The target is a polyketide cyclase from Pseudomonadota.

Target sequence: MANIYNGLEFKTQLEAIWAAFFDLAEWDWWTNPVAVGDWKPDFKITFKCGHSECGGSHTLFASMIPVSSLDGVKDHPSLSHSFGIANKDGYSLADGGALFGTRPVATKWEIAHGSGGGIEDVLSRVHNANELWEKAIASVR

Starting binder sequence: SKAAALKEAEALAKEISDDLAKLKTYAETEIPKAKDPAASAKTMMKNFDSIVEKYIVLMAIIEAYGLNIDVTQIIADLKEIGSLIEKYIALGQ

Predicted starting complex, target first:
């Protein structure tokens, strides 16, 4: 199966497609990040944020799952890490956990923006996300 | 506890060593074969940087608990593999 993107083998084709999508969206990404307790995220990702109360970017630890909708997903470990992830020495590793399905609309995370925050998805952050998703799929075939 | 920290640190050290061995193999065999070796190397750097972060976490545990874990080979592998990947990135400039 074509689980390879730019010479790196991913655990699944979905992960390879998301890596390609992140490149197209000009997000920074890293694969196989450090575990958070029993949760082993698939990716660390960073995207720019222009909000005046943010530090210029946000970082997420993300899991990729093969579902087209997150409506029935309630207890995934990625969604229990809102508002920050730190190692046991208190170093910040990410702004929160994120869950990514098989489409840009099937994504979810919750992070702070200064004193506020909220639930977001890829559609709220990436111009023409669905077009980039189609290009990402094509790049991993 | 110090005993629990040692077990965690030893597991993480093994994970880092295994990750480096796998990445070295990919960097040595797959980057030269790629249609765009510099792009392949940049992608490999994404995996390498995560291993560096794991190493930072390992060193924090070692320091916090005064653990006696030999990381000499891990440091050598990080330097070797990092230099190899950076070499291919530079060739694409």
């Amino acid at each position: 199966m074509a689980n390879i993107y730019n010479g790196l083998e991913f655990k699944t084709q979905l992960e390879a497609i998301w890596a390609a999508f992140f490149d197209l969206a000009e997000w920074d990404w890293w694969t196989n990040p450090v575990a958070v307790g029993d949760w082993k995220p698939d990716f660390k990702i960073t995207f720019k944020c222009g909000h005046s109360e943010c530090g210029g970017s946000h970082t997420l630890f993300a899991s990729m799952i093969p579902v087209s909708s997150l409506d029935g997903v309630k207890d995934h470990p990625s969604l229990s890490h809102s508002f920050g992830i730190a190692n046991k020495d208190g170093y910040s590793l990410a702004d929160g956990g994120a869950l990514f399905g098989t489409r840009p609309v099937a994504t979810k995370w919750e992070i702070a923006h200064g004193s506020g925050g909220g639930i977001e998805d890829v559609l709220s952050r990436v111009h023409n996300a669905n077009e980039l998703w189609e290009k990402a799929i094509a790049s991993v075939r | 506890s110090k005993a629990a920290a040692l077990k965690e640190a030893e597991a993480l050290a093994k994970e880092i060593s295994d990750d480096l061995a796998k990445l070295k193999t990919y960097a040595e065999t797959e980057i030269p074969k790629a249609k765009d070796p510099a792009a392949s190397a940049k992608t490999m750097m994404k995996n390498f940087d995560s291993i560096v972060e794991k190493y930072i976490v390992l060193m924090a545990i070692i320091e916090a608990y005064g653990l006696n874990i030999d990381v000499t080979q891990i440091i050598a592998d990080l330097k070797e593999i990092g230099s190899l990947i950076e070499k291919y990135i530079a060739l694409g400039q």

All structures and binding changes here are computed from predicted interfaces rather than measured.

Trial 1 swaps M to F at binder position 44 and A to G at position 64, both in helix 2. M44 rests against target G7 and L8, while A64 has no steady target contact. Predicted affinity stands far above that of the starting design, and this variant becomes the parent sequence. F44 meets the same two residues, and G64 stays clear. A flat, rigid phenyl ring may suit the exposed glycine backbone and neighboring leucine, though the swaps are not separated here.

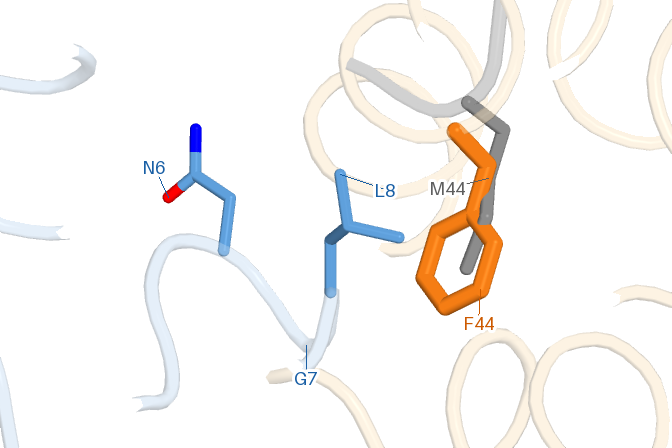
M to F at position 44 beside target N6, G7 and L8, with the old side chain gray, the new one orange and target residues blue. Only one of the repeated predictions is pictured each time, with dashes for its possible hydrogen bonds; a bond that most other predictions lack is treated as absent in the text.

Trial 2 swaps D to E at position 49, where the aspartate lies against target W30. The swap strongly disfavors predicted binding and is dropped. E49 adds a hydrogen bond to W30, but binder D19 and K54 lose hydrogen bonds to target N32, and binder N47 leaves target T31. Accommodating the longer side chain may shift the helix at its neighbors' expense.

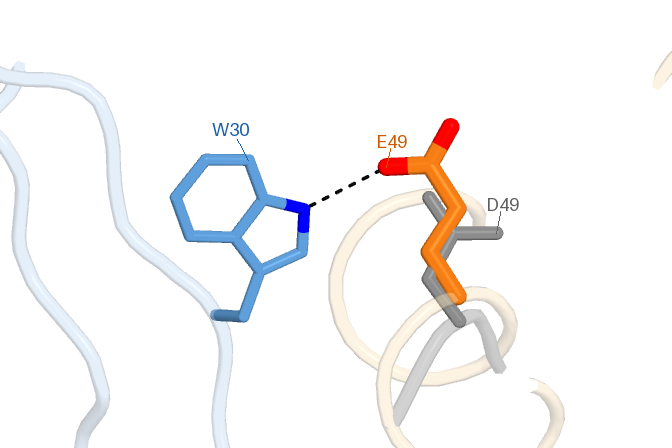
D to E at position 49, with target W30.

Trial 3 swaps E to L at position 15 and F to M at position 44. E15, in helix 1, grazes target K40, and F44 covers target G7 and L8. Affinity is estimated to be far lower than that of the parent sequence, which stays. No reliable bound arrangement emerges. Losing the ring is a plausible cause, but L15 may contribute.

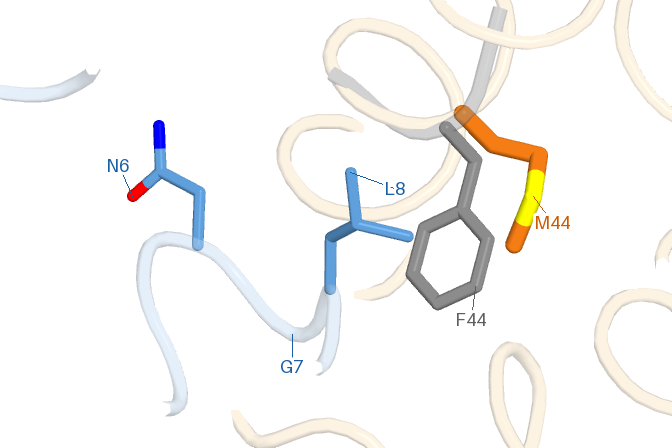
F to M at position 44, with target N6, G7 and L8.

Trial 4 swaps only F to L at position 44, again over target G7 and L8. With leucine in place, the binder is predicted to bind much worse, so F44 stays. The model cannot settle on a placement. This isolated swap suggests that hydrophobicity is not enough and that the ring's shape matters.

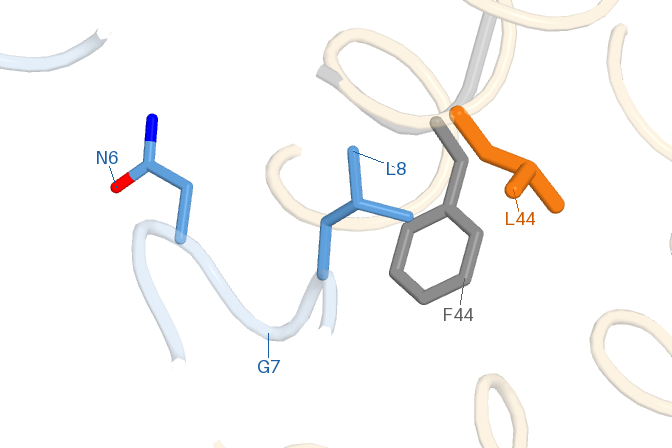
F to L at position 44, with target N6, G7 and L8.

Trial 5 swaps S to P at position 40 and F to Y at position 44. Binder S40 hydrogen-bonds to the backbone of target N6, next to the G7 and L8 patch under F44. The variant is a much weaker predicted binder than the parent sequence and is discarded. P40 only brushes N6, while Y44 touches L8 and hydrogen-bonds to the G7 backbone. Proline removes a hydroxyl and can distort a helix, and tyrosine makes the ring more polar; either could be costly.

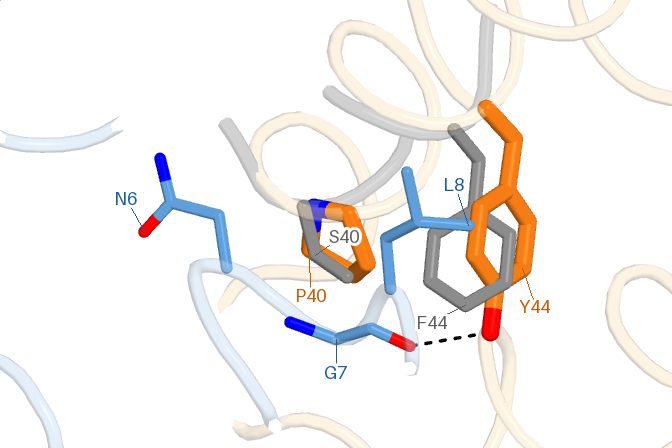
F to Y at position 44 and S to P at position 40, with target N6, G7 and L8.

Trial 6 swaps A to E at position 3, in helix 1, and M to Q at position 45, in helix 2. Neither old residue steadily touches the target. The modelled complex forms much more readily, and both swaps enter the parent sequence. The new residues also stay off the target, although binder E15 gains a salt bridge to target K40. The effect may be indirect, and neither swap can be credited alone.

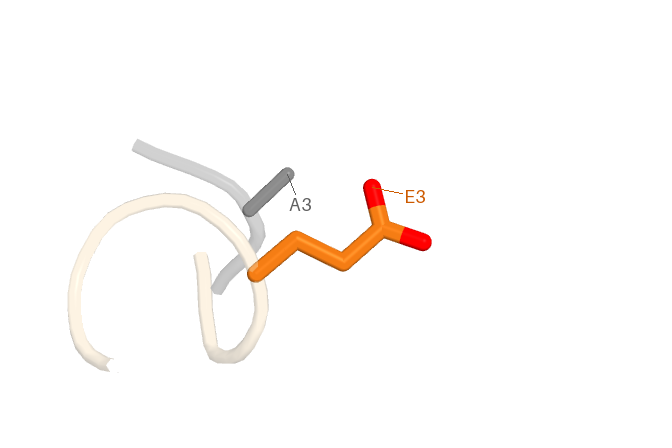
A to E at position 3, with no target residue close enough to draw.

Trial 7 swaps K to E at position 46 and S to G at position 50. Binder K46 lies against target W29, and both its backbone and S50 hydrogen-bond to the backbone of target T31. Predicted affinity stands far below that of the parent sequence, so neither swap is kept. The binder finds no dependable position. E46 may be repelled by nearby target D23 and D28, while glycine removes a hydroxyl and may loosen the helix.

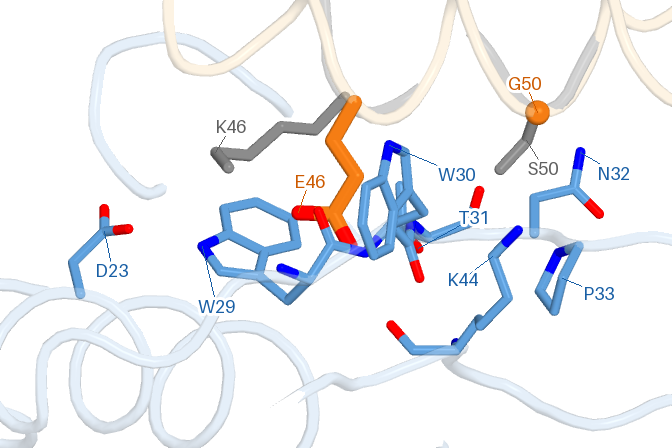
K to E at position 46 and S to G at position 50, overlaid on the earlier pose, with target D23, W29, W30 and T31.

Trial 8 swaps Y to S at position 26 in helix 1, where tyrosine touches and hydrogen-bonds to target E9. The swap favors predicted binding and joins the parent sequence. S26 makes no steady target contact, so the contacts do not explain the gain. Perhaps the bulky tyrosine hinders seating elsewhere.

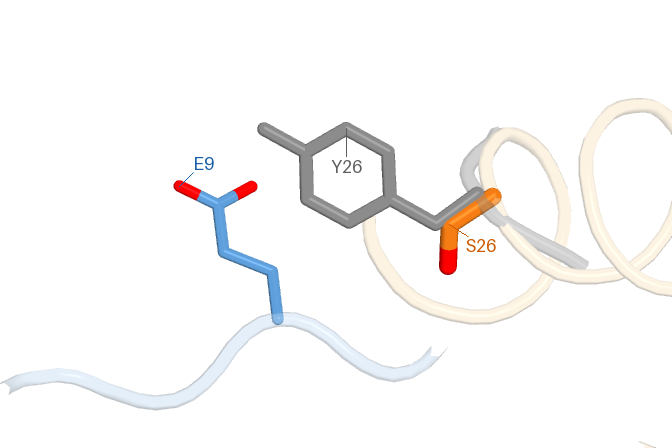
Y to S at position 26, with target E9.

Trial 9 swaps E to F at position 15 and K to R at position 54. E15 now has no steady target contact. K54, in helix 2, touches target N32 and V34 and hydrogen-bonds to both the side chain and backbone of N32. Estimated affinity is far lower than that of the parent sequence, and the pair is dropped. F15 stays clear, while R54 bonds to the backbones of N32 and P33 but loses lysine's packing. Binder D19 releases N32, and binder E8 loses its salt bridge to target K88. Arginine's broad tip may fit this loop poorly.

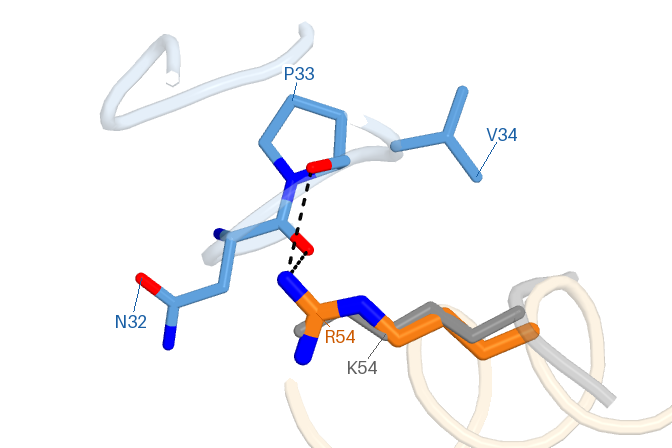
K to R at position 54, with target N32, P33 and V34.

Trial 10 swaps D to G at position 49, which leans on target W30, and I to E at position 89, away from the target in helix 3. The binder is expected to bind worse, and the parent sequence stays. G49 hardly reaches W30, and E89 makes no steady contact. Together with trial 2, this suggests that aspartate is about the right length, though E89 could also disturb the fold.

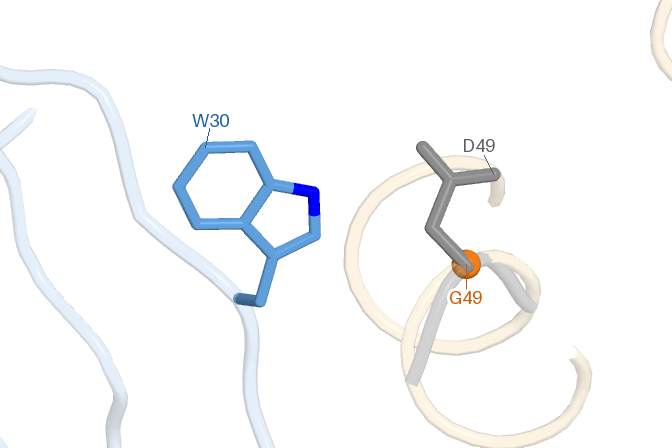
D to G at position 49, with target W30.

Trial 11 swaps E to R at position 15, which lacks a steady partner, and K to N at position 54, which holds target N32 and V34. This variant is a much weaker predicted binder and is set aside. R15 skims target N32, P33, A35 and K40. N54 keeps V34 and the N32 backbone bond, but both it and binder D19 lack bonds to the N32 side chain. Asparagine may be too short to replace lysine, although R15 complicates the reading.

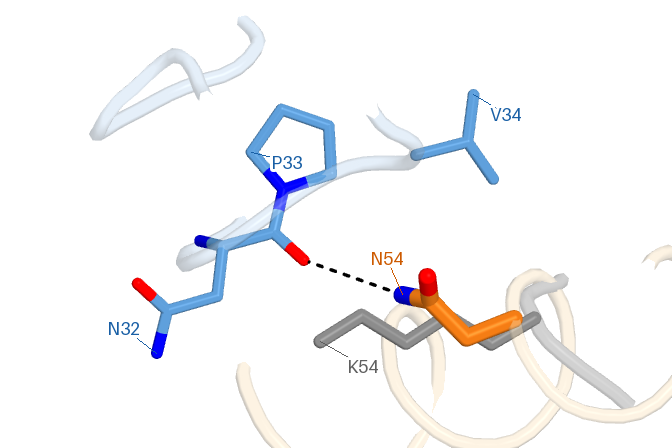
K to N at position 54, with target N32, P33 and V34.

Trial 12 swaps K to Y at position 54 alone, at the same target N32 and V34 site. The modelled complex forms much less readily, so K54 stays. Y54 lies against target P33 and V34 and bonds to the P33 backbone, abandoning N32. Binder E8, D19 and K46 also lose polar contacts. In all three replacements at 54, both bonds to the N32 side chain disappear, suggesting that lysine organizes this region.

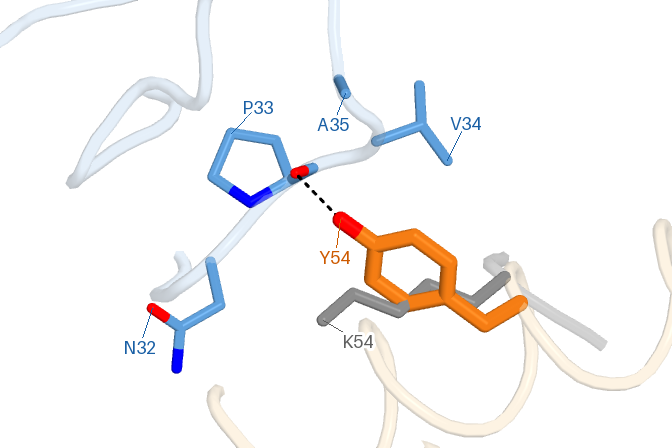
K to Y at position 54, with target N32, P33, V34 and A35.

Trial 13 swaps F to I at position 44, over target G7 and L8, and K to R at position 46, against target W29 and T31. Predicted affinity stands far below that of the parent sequence, which is retained. I44 keeps both partners, and R46 adds a salt bridge to target D28 and a hydrogen bond to the W29 backbone. However, binder E8 loses target K88, and binder D19 and K54 lose bonds to target N32. Either the missing ring or the larger arginine may displace the binder.

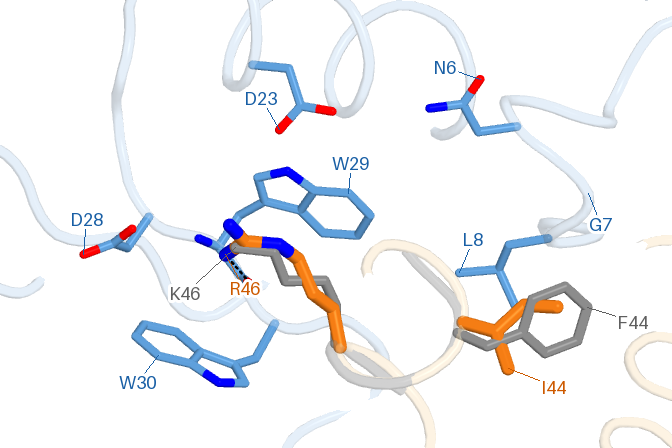
K to R at position 46 and F to I at position 44, with target G7, L8, D28 and W29.

Trial 14 swaps E to Y at position 15, still without a steady contact, and K to S at position 46, on target W29 and T31. The pair strongly disfavors predicted binding and is dropped. No trustworthy complex emerges. Serine probably cannot cover W29 as lysine's long stem does, though Y15 may share the blame.

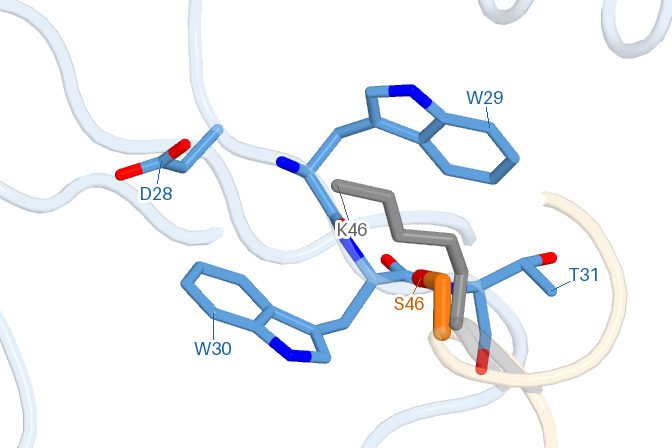
K to S at position 46, overlaid on the earlier pose, with target D28, W29, W30 and T31.

Trial 15 swaps E to D at position 8 in helix 1, where glutamate forms a salt bridge with target K88. Affinity is estimated to be close to that of the parent sequence, which keeps E8. The shorter D8 makes no steady contact. This bridge therefore seems dispensable, and its loss in other trials is probably a symptom of wider rearrangement.

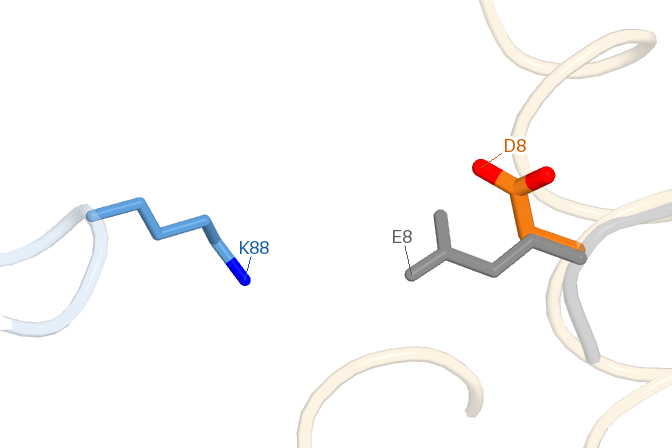
E to D at position 8, with target K88.

Trial 16 swaps E to Q at position 30 in helix 1 and E to D at position 53 in helix 2. E30 touches target G7, and E53 forms a salt bridge with target K44. The binder is predicted to bind about the same, and the parent sequence is unchanged. Both contacts survive, suggesting that position 30 needs no charge and that either acid can serve at 53.

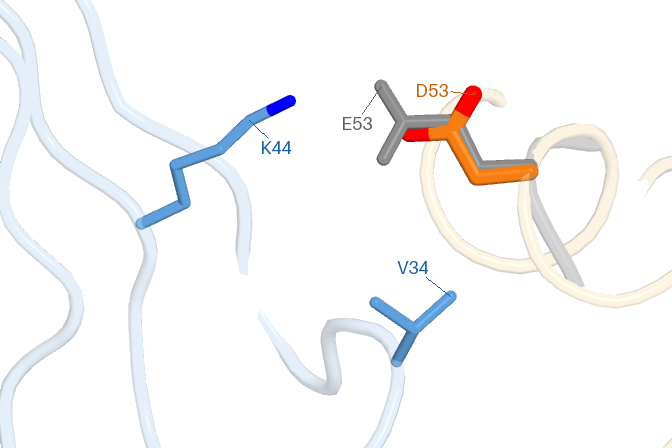
E to D at position 53, with target V34 and K44.

Trial 17 swaps D to L at position 19 and E to D at position 30, both in helix 1. D19 hydrogen-bonds to target N32, and E30 meets target G7. The variant is a much weaker predicted binder and is not kept. Both new residues only graze their partners, and helix 2 rearranges its bonds along target T31 to P33. Leucine's side chain cannot hydrogen-bond and aspartate has less reach, so both may contribute.

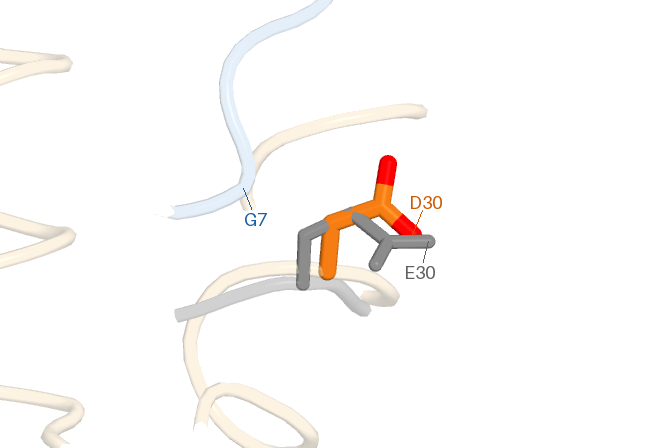
E to D at position 30, with target G7.

Trial 18 swaps L to P at position 23, which brushes target L8, and K to D at position 46, on target W29 and T31. The modelled complex forms much less readily, and the parent sequence stays. The binder's placement becomes uncertain. Proline may kink helix 1, while D46 offers little surface to W29 and brings negative charge near target D28.

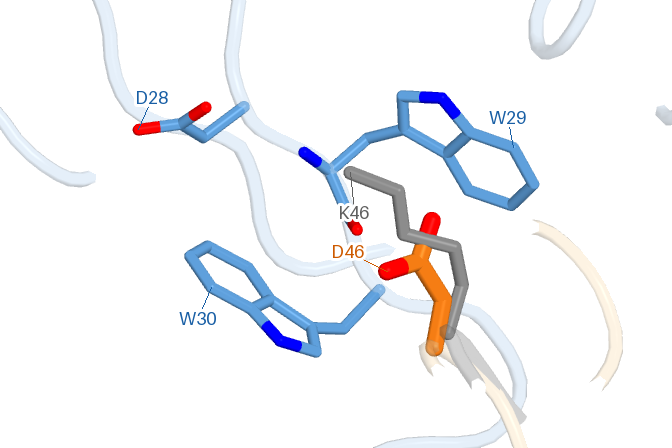
K to D at position 46, overlaid on the earlier pose, with target D28, W29 and W30.

Trial 19 swaps T to A at position 43 and F to I at position 44. Binder T43 nestles among target Y5, N6, L8 and W29 and hydrogen-bonds to N6, while F44 covers G7 and L8. Predicted affinity stands far below that of the parent sequence, so both swaps are dropped. A43 touches only N6, I44 touches only L8, and binder K46 and N47 lose their hold on target T31. The smaller pair probably underfills this patch.

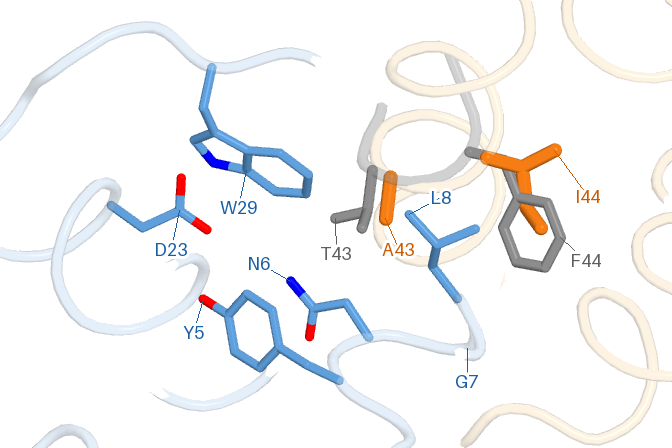
T to A at position 43 and F to I at position 44, with target Y5, N6, G7, L8 and W29.

The best design comes from trial 8 and carries E3, S26, F44, Q45 and G64. Its interface is confidently modelled, and it is predicted to bind far better than the start.

Final binder sequence: SKEAALKEAEALAKEISDDLAKLKTSAETEIPKAKDPAASAKTFQKNFDSIVEKYIVLMAIIEGYGLNIDVTQIIADLKEIGSLIEKYIALGQ

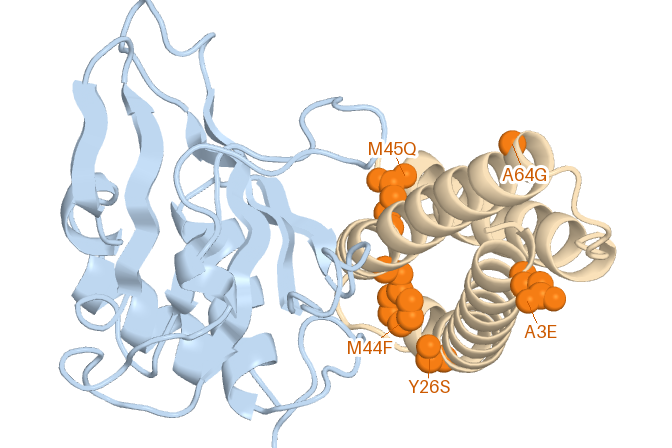
The final complex, with the target pale blue, the binder pale orange and side chains that differ from the start as orange spheres.

The predictions favor a binder whose helix 2 runs along target Y5 to L8 and W29 to V34. The clearest preferences, each backed by a single swap, are phenylalanine at 44 over target G7 and L8, a short acid at 49 against target W30, and lysine at 54 on target N32 and V34. Paired swaps suggest keeping threonine at 43, lysine at 46 against target W29, and small hydrogen-bonding residues at 19, 40 and 50. At the edges, serine is favored over tyrosine at 26, either acid appears acceptable at 8 and 53, and glutamine is tolerated at 30. The predictions argue against aliphatic replacements at 44, short or acidic residues at 46, prolines in the contacting helices, and new polar contacts gained at the expense of the bonds around target T31 and N32.